Sequence changes in a minibinder against MraZ

The target was the transcriptional regulator MraZ from a Deltaproteobacteria bacterium.

Target sequence: MSNLLGNFPFVLDQKSRIIIPSVFRNTLLEDYSNKIVLVQGLKRNIQVLPEKLHRSIVEELMKFPSYDEDAEVFRRIYTTYAFETEFDKQGRFVLKQELKDYAGIKTEGIITGIGDRMEIWAREVYVQEVESKLNLSGEELVRRAQKLNLKL

Starting binder sequence: SVEQAQQANREFNAVVRQYQAALDKPKEVREALQRELRRIAGGLGKVGRDHADNFIAQAEDNRDDPEIASRIFALMREPAAKLFGAEVERLRNQ

A model of the two together, with the target as the first chain:
């Protein structure tokens, strides 16, 4: 399916636009389209979902009973608080102020691929939540892979 | 070789400096420097080319704003250094 891999620094321009790295843009256009949905992340980040993936997630969330309060939280995150947008042929799209405030993004950040989606992070938050937490010994990595039954 | 990787790093940094100084120059001048950046970084494989492509896109999109452009060139220094540094270390450990 999607193969969004790697991490890249970005700078916001005067119009609060971010440029998607060309490798991510090309992958998205090959498998999907220029339509994306921005969703607050479960950490202090922003999810960038291909439109089709976003629709699939919402469809799954709608399968839970309407009275399920945990499911309602996620339905709101992925619907009421989601922002549909498109990137242009150069890969630019506007990052709304609400999402910048949520993620602590001011002028620059990190955009990452995590397989089927991208994430947008403030640099300091990315260091704290991603880089620092992955500073594990090889022994600890093996232990965690075995706990998950991963064949690595 | 280690020497080739170290030379590529120096050459890359030299072209980056030329490119920064050429942001107000005609497109033909800038594109020539962009091709050199991609060629040198491409010697590191797809990872190097992808980072060069991202750097160029950021710089070109913001070349009319000197403050933002300066931040881009400063911001991109660490990723480039890590890529060439990793290649040097890999070759030393063969």
């Amino acid at each position: 399916m999607s193969n969004l891999l790697g991490n890249f620094p970005f700078v916001l321009d005067q119009k609060s636009r971010i440029i998607i790295p060309s490798v991510f843009r090309n992958t998205l256009l090959e498998d999907y389209s220029n339509k994306i949905v921005l969703v607050q992340g479960l950490k202090r980040n922003i999810q960038v979902l291909p439109e089709k993936l976003h629709r699939s997630i919402v469809e799954e969330l709608m399968k839970f009973p309407s009275y399920d309060e945990d499911a309602e939280v996620f339905r709101r995150i992925y619907t009421t608080y989601a922002f549909e947008t498109e990137f242009d042929k150069q890969g630019r799209f506007v990052l709304k102020q609400e999402l910048k405030d949520y993620a602590g993004i001011k002028t620059e950040g990190i955009i990452t691929g995590i397989g089927d989606r991208m994430e947008i992070w403030a640099r300091e938050v990315y260091v704290q939540e991603v880089e620092s937490k992955l500073n594990l010994s090889g022994e600890e990595l093996v232990r965690r892979a075995q706990k998950l039954n991963l064949k690595l | 070789s280690v020497e080739q990787a170290q030379q590529a790093n120096r050459e890359f940094n030299a072209v980056v400096r030329q490119y920064q100084a050429a942001l107000d120059k005609p497109k033909e001048v800038r594109e020539a420097l962009q091709r050199e950046l991609r060629r040198i970084a491409g010697g590191l494989g797809k990872v190097g080319r992808d980072h060069a492509d991202n750097f160029i896109a950021q710089a070109e999109d913001n070349r009319d704003d000197p403050e933002i452009a300066s931040r881009i060139f400063a911001l991109m220094r660490e990723p480039a250094a890590k890529l060439f540094g990793a290649e040097v270390e890999r070759l030393r450990n063969q």

All structures and effects on binding described here were computed with a model rather than measured.

1. The starting design served as the first baseline, and the first change was N54W, in binder helix 3. N54 had rested against target F8 and hydrogen-bonded to the backbone of target P9. Predicted affinity after the change was sharply reduced, and N54 was kept. The variant could not be placed reliably on the target, so its contacts were unknown. Tryptophan was probably unable to reproduce the hydrogen bond of a compact amide lying so near the target's main chain.

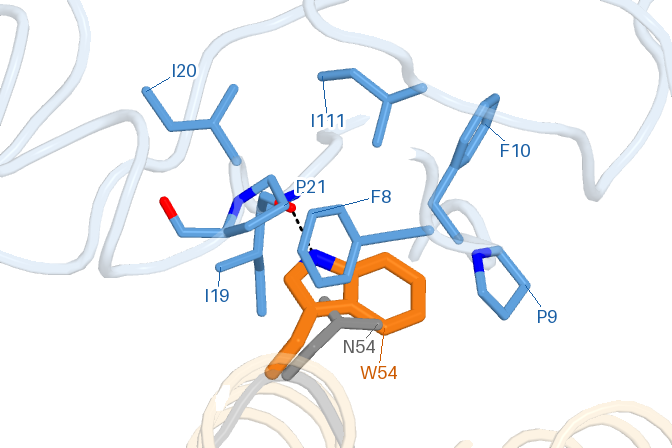
N54W, with the old side chain in gray, the new one in orange and target residues, including F8, P9 and F10, in blue. Each close-up shows one of several predicted models, with close polar atoms joined by dashes; the text goes by what most predictions agree on, which may be fewer bonds.

2. Q58D changed the binder one turn further along helix 3, where glutamine had lain against target F10 and hydrogen-bonded to the backbone of target V11. When binding was modelled, the change hurt it severely and was discarded. No dependable bound structure emerged. Aspartate is one carbon shorter and its charged side chain cannot donate a hydrogen bond, so lost reach, a lost donor or the added charge could each have been responsible.

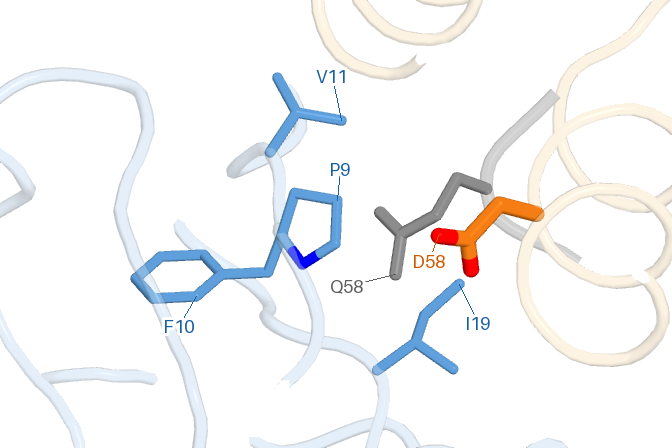
Q58D beside target P9, F10, V11 and I19.

3. N54D returned to the binder asparagine that touched target F8 and the backbone of P9. Once it was introduced, the predicted interaction weakened greatly, and the baseline stood. The binder's position on the target again became uncertain. Aspartate has nearly the shape of asparagine, so bulk could not explain both results at this site. The likelier common cause was removal of the amide NH2, which can donate a hydrogen bond to a backbone carbonyl.

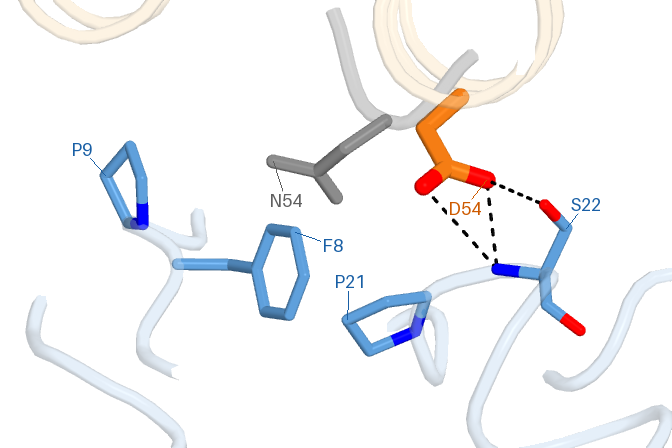
N54D with target F8, P9, P21 and S22.

4. R71Y, in binder helix 4, replaced an arginine that had formed a salt bridge with target E108 and a hydrogen bond with target T107. Relative to the baseline, it lowered computed affinity by a wide margin, and R71 was retained. The modelled complex was too uncertain to show what tyrosine touched. A rigid, neutral ring was presumably a poor substitute for a long, positively charged side chain facing a carboxylate.

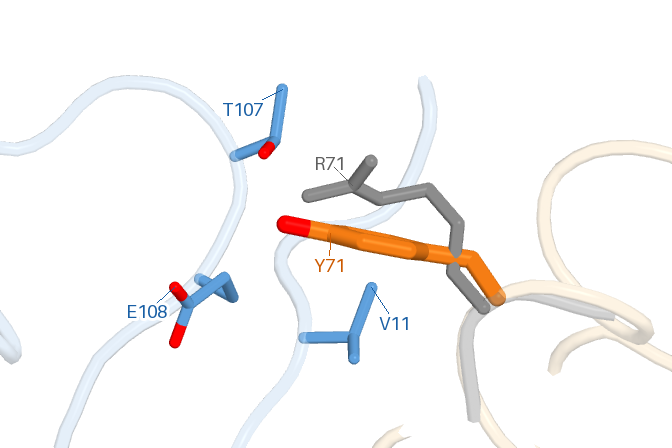
R71Y near target V11, T107 and E108.

5. P79V exchanged a proline in binder helix 4 that had sat against target P9. The resulting binder was predicted to grip the target more firmly, and it became the baseline. V79 still touched target P9, which now also met binder F55 and formed a backbone hydrogen bond with binder Q58. Binder K82 came near target R123, while binder L75 and M76 lost contact with target E108 and P9, respectively. Proline lacks the backbone NH needed for regular helical bonding, so its removal may have let the helices settle more favorably around target P9.

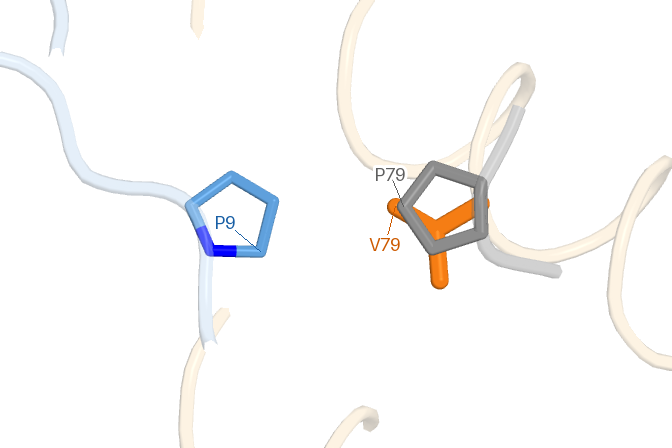
P79V next to target P9.

6. Q58E altered the binder glutamine that now bonded to the backbone of target P9 and V11 while lying against F10. The variant's predicted engagement with the target faded drastically, and Q58 stayed. No trustworthy arrangement of the complex was obtained. Glutamate matches glutamine in length, so shortness alone was unlikely to explain round 2. Both acids removed a hydrogen-bond donor and would have brought negative charge toward backbone carbonyl oxygens.

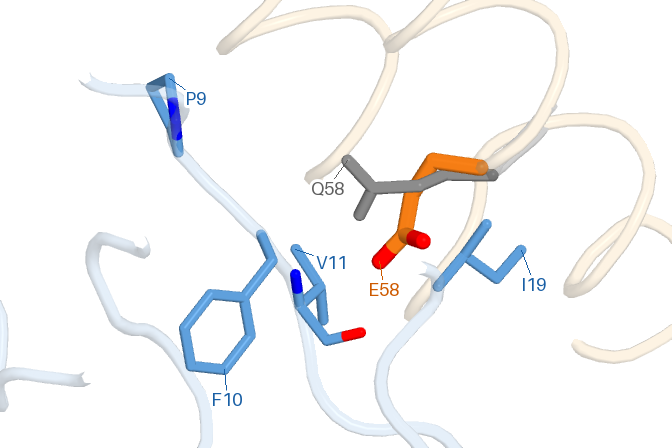
Q58E, overlaid on the earlier design's pose, with target P9, F10, V11 and I19.

7. E36Q neutralized a glutamate in binder helix 2 that had made no lasting contact with the target. Predicted affinity afterward was essentially unchanged, and the change was not carried forward. Q36 also stayed clear of the target. The difference between an acid and an amide apparently mattered little away from the interface.

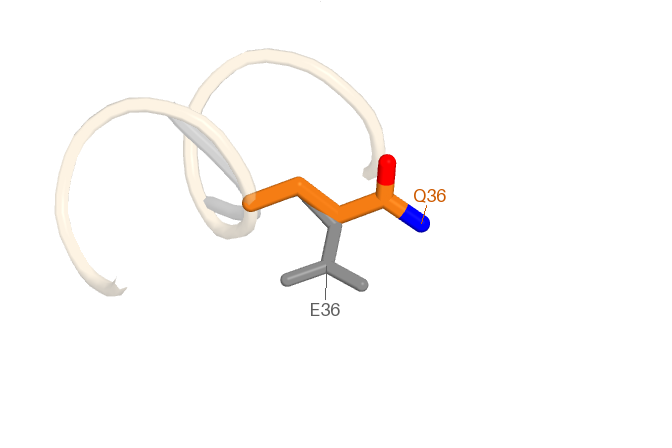
E36Q on the binder, with no target residue near enough to be drawn.

8. E78R reversed the charge of a residue in binder helix 4 that had formed a salt bridge with target R123. In the computed evaluation it hurt binding, and E78 was kept. R78 found a new partner in target E108 but also lay near the positive R123, and binder K82 no longer approached that arginine. The new salt bridge seemingly did not make up for turning an attraction into a repulsion.

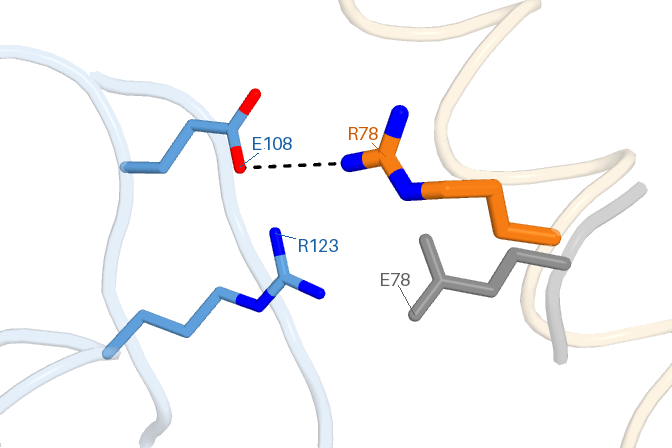
E78R with target E108 and R123.

9. I68V trimmed a carbon from an isoleucine in binder helix 4 that leaned on target D13 and Q14 in the baseline. With valine in place, the modelled interaction persisted at about the same strength, and the baseline was left alone. V68 only grazed target V11, L12 and D13, while binder L75 regained contact with target E108. Either close packing at position 68 contributed little, or the contact recovered elsewhere offset its loss.

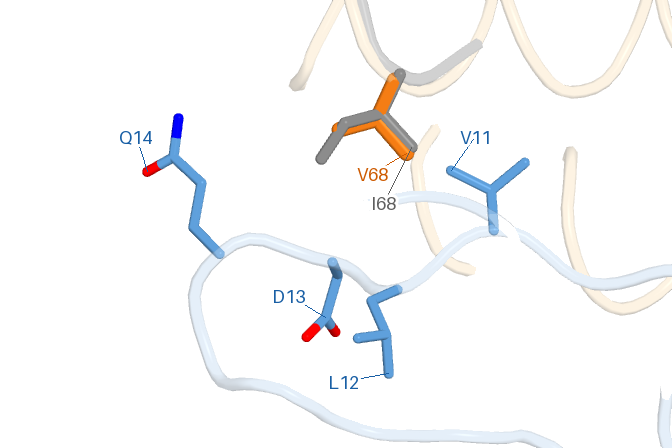
I68V alongside target V11, L12, D13 and Q14.

10. D50E lengthened an acidic side chain in binder helix 3 that had touched target F8 and V23. It held predicted affinity near the baseline level and was not adopted. E50 met the same target residues. Because these contacts involved packing rather than a directional hydrogen bond, they probably accommodated the extra methylene easily.

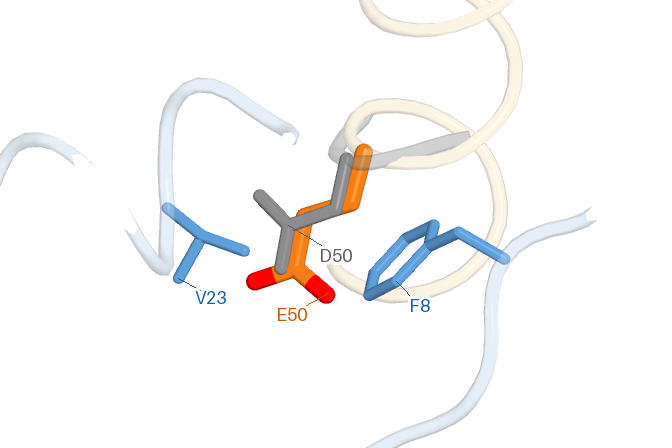
D50E beside target F8 and V23.

11. E78L put a nonpolar side chain in place of the binder glutamate that paired with target R123. This yielded a binder expected to hold the target far less firmly than the baseline did, and it was set aside. L78 made no consistent contact with the target, and binder L75 came away from target P9. Both replacements of E78 thus pointed to the value of its salt bridge. Leucine may have fared worse than arginine because it could form no alternative ion pair.

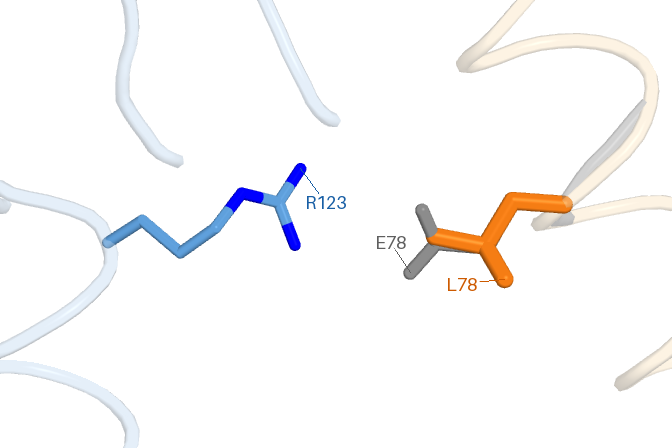
E78L with target R123.

12. Q58R placed a long, positive side chain at the binder site that touched target F10 and bonded to the backbone of P9 and V11. Engagement with the target fell steeply in the prediction, and Q58 was again retained. The variant's binding geometry could not be established. Arginine has ample hydrogen-bond donors, so donors alone were evidently insufficient. Together with the aspartate and glutamate results, this suggested a need for a neutral amide of suitable reach.

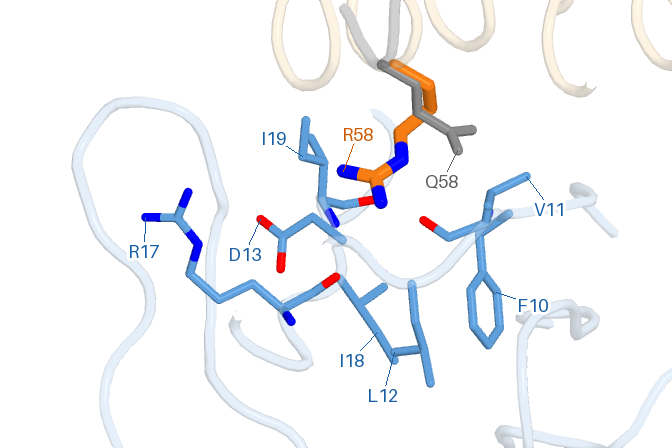
Q58R, overlaid on the earlier design's pose, with target residues including F10, V11, D13, R17 and I19.

13. K82R swapped one basic residue for another in binder helix 4, where lysine had lain near the like charge of target R123. Computed affinity after the swap was about the same, so K82 remained. R82 had no persistent target partner, and binder L75 lost its contact with target P9. Neither difference seemed to matter much, which made the loss of that same L75 contact a less likely explanation for round 11.

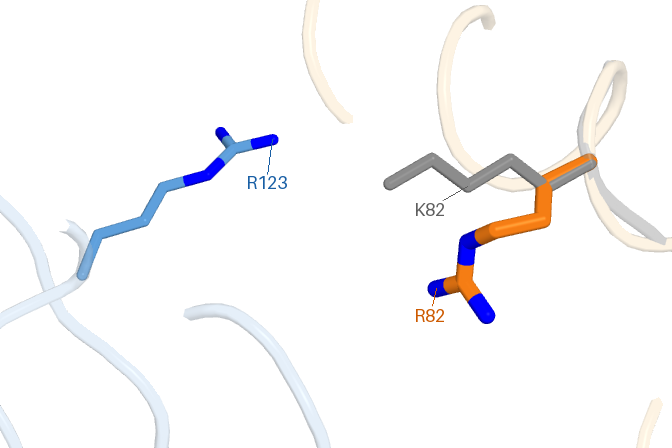
K82R with target R123.

14. D24G removed the side chain of a binder loop residue that had not engaged the target in any sustained way. Modelling indicated that it neither helped nor hurt binding appreciably, and the baseline was unchanged. G24 likewise formed no stable contact. The interface appeared insensitive to the lost charge and added flexibility at this site.

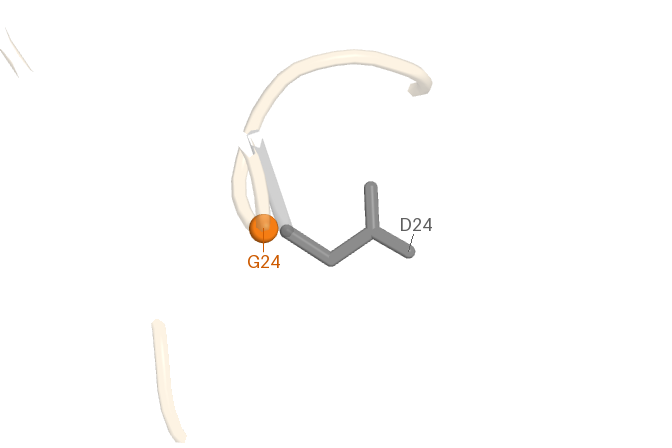
D24G on the binder, with no target residue within drawing range.

15. D65H changed the binder loop between helices 3 and 4, where aspartate had both touched and hydrogen-bonded to target Q14. Once histidine was introduced, the predicted interaction strengthened, and D65H joined P79V in the baseline. H65 lay against target Q14 without the hydrogen bond. Binder Q58 gained contact with target I19, and binder N62 with target D13. Binder R71 lost its bond to target T107 and came near target R123, while binder L75 left target P9. Removing a negative charge in the neighborhood of target D13 may have allowed closer packing, although these mixed shifts did not single out a cause.

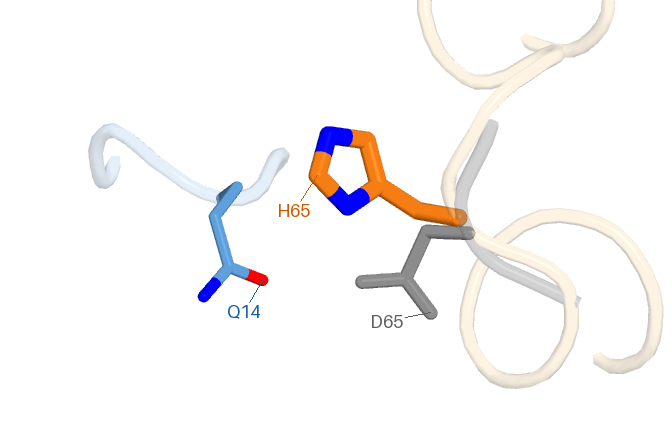
D65H next to target Q14.

16. D61N neutralized an aspartate in binder helix 3 that had formed salt bridges with target R17 and R92, touched target I19 and sat near the negative charge of target D13. Against the baseline, it raised predicted affinity and was kept. N61 hydrogen-bonded to target D13 and R92 and still touched I19, while binder N62 lost contact with D13. An amide can both donate and accept hydrogen bonds, which likely suited this patch of mixed charge well enough to outweigh the lost salt bridges.

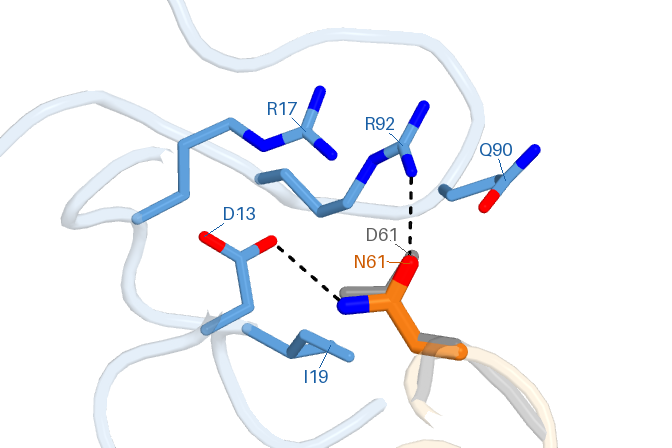
D61N among target D13, R17, I19, Q90 and R92.

The best design overall carried P79V, D65H and D61N. It was predicted to bind far better than the starting design, and its interface was modelled with confidence.

Final binder sequence: SVEQAQQANREFNAVVRQYQAALDKPKEVREALQRELRRIAGGLGKVGRDHADNFIAQAENNRDHPEIASRIFALMREVAAKLFGAEVERLRNQ

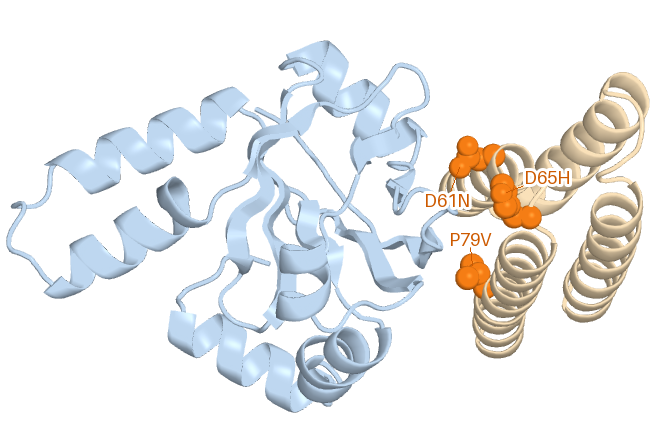
The whole final complex, with the target in pale blue, the binder in pale orange and the side chains that differ from the start as orange spheres.

The predictions favored a binder that met the target's backbone from P9 to V11 with neutral amides. Binder N54 and Q58 supplied those hydrogen bonds while lying against target F8 and F10, and every replacement tried, whether acidic, basic or aromatic, was heavily penalized. On helix 4, the predictions favored complementary charges, with binder R71 facing target E108 and binder E78 facing target R123. Tyrosine at 71, and leucine or arginine at 78, were substitutions to avoid.

Near target D13 and Q14, the preference ran against aspartate: asparagine was favored at binder position 61, even at the cost of salt bridges, and histidine at 65. Beside target P9, valine was preferred to proline at binder position 79. Conservative changes at binder positions 50, 68 and 82, and changes away from the interface at 24 and 36, made little predicted difference.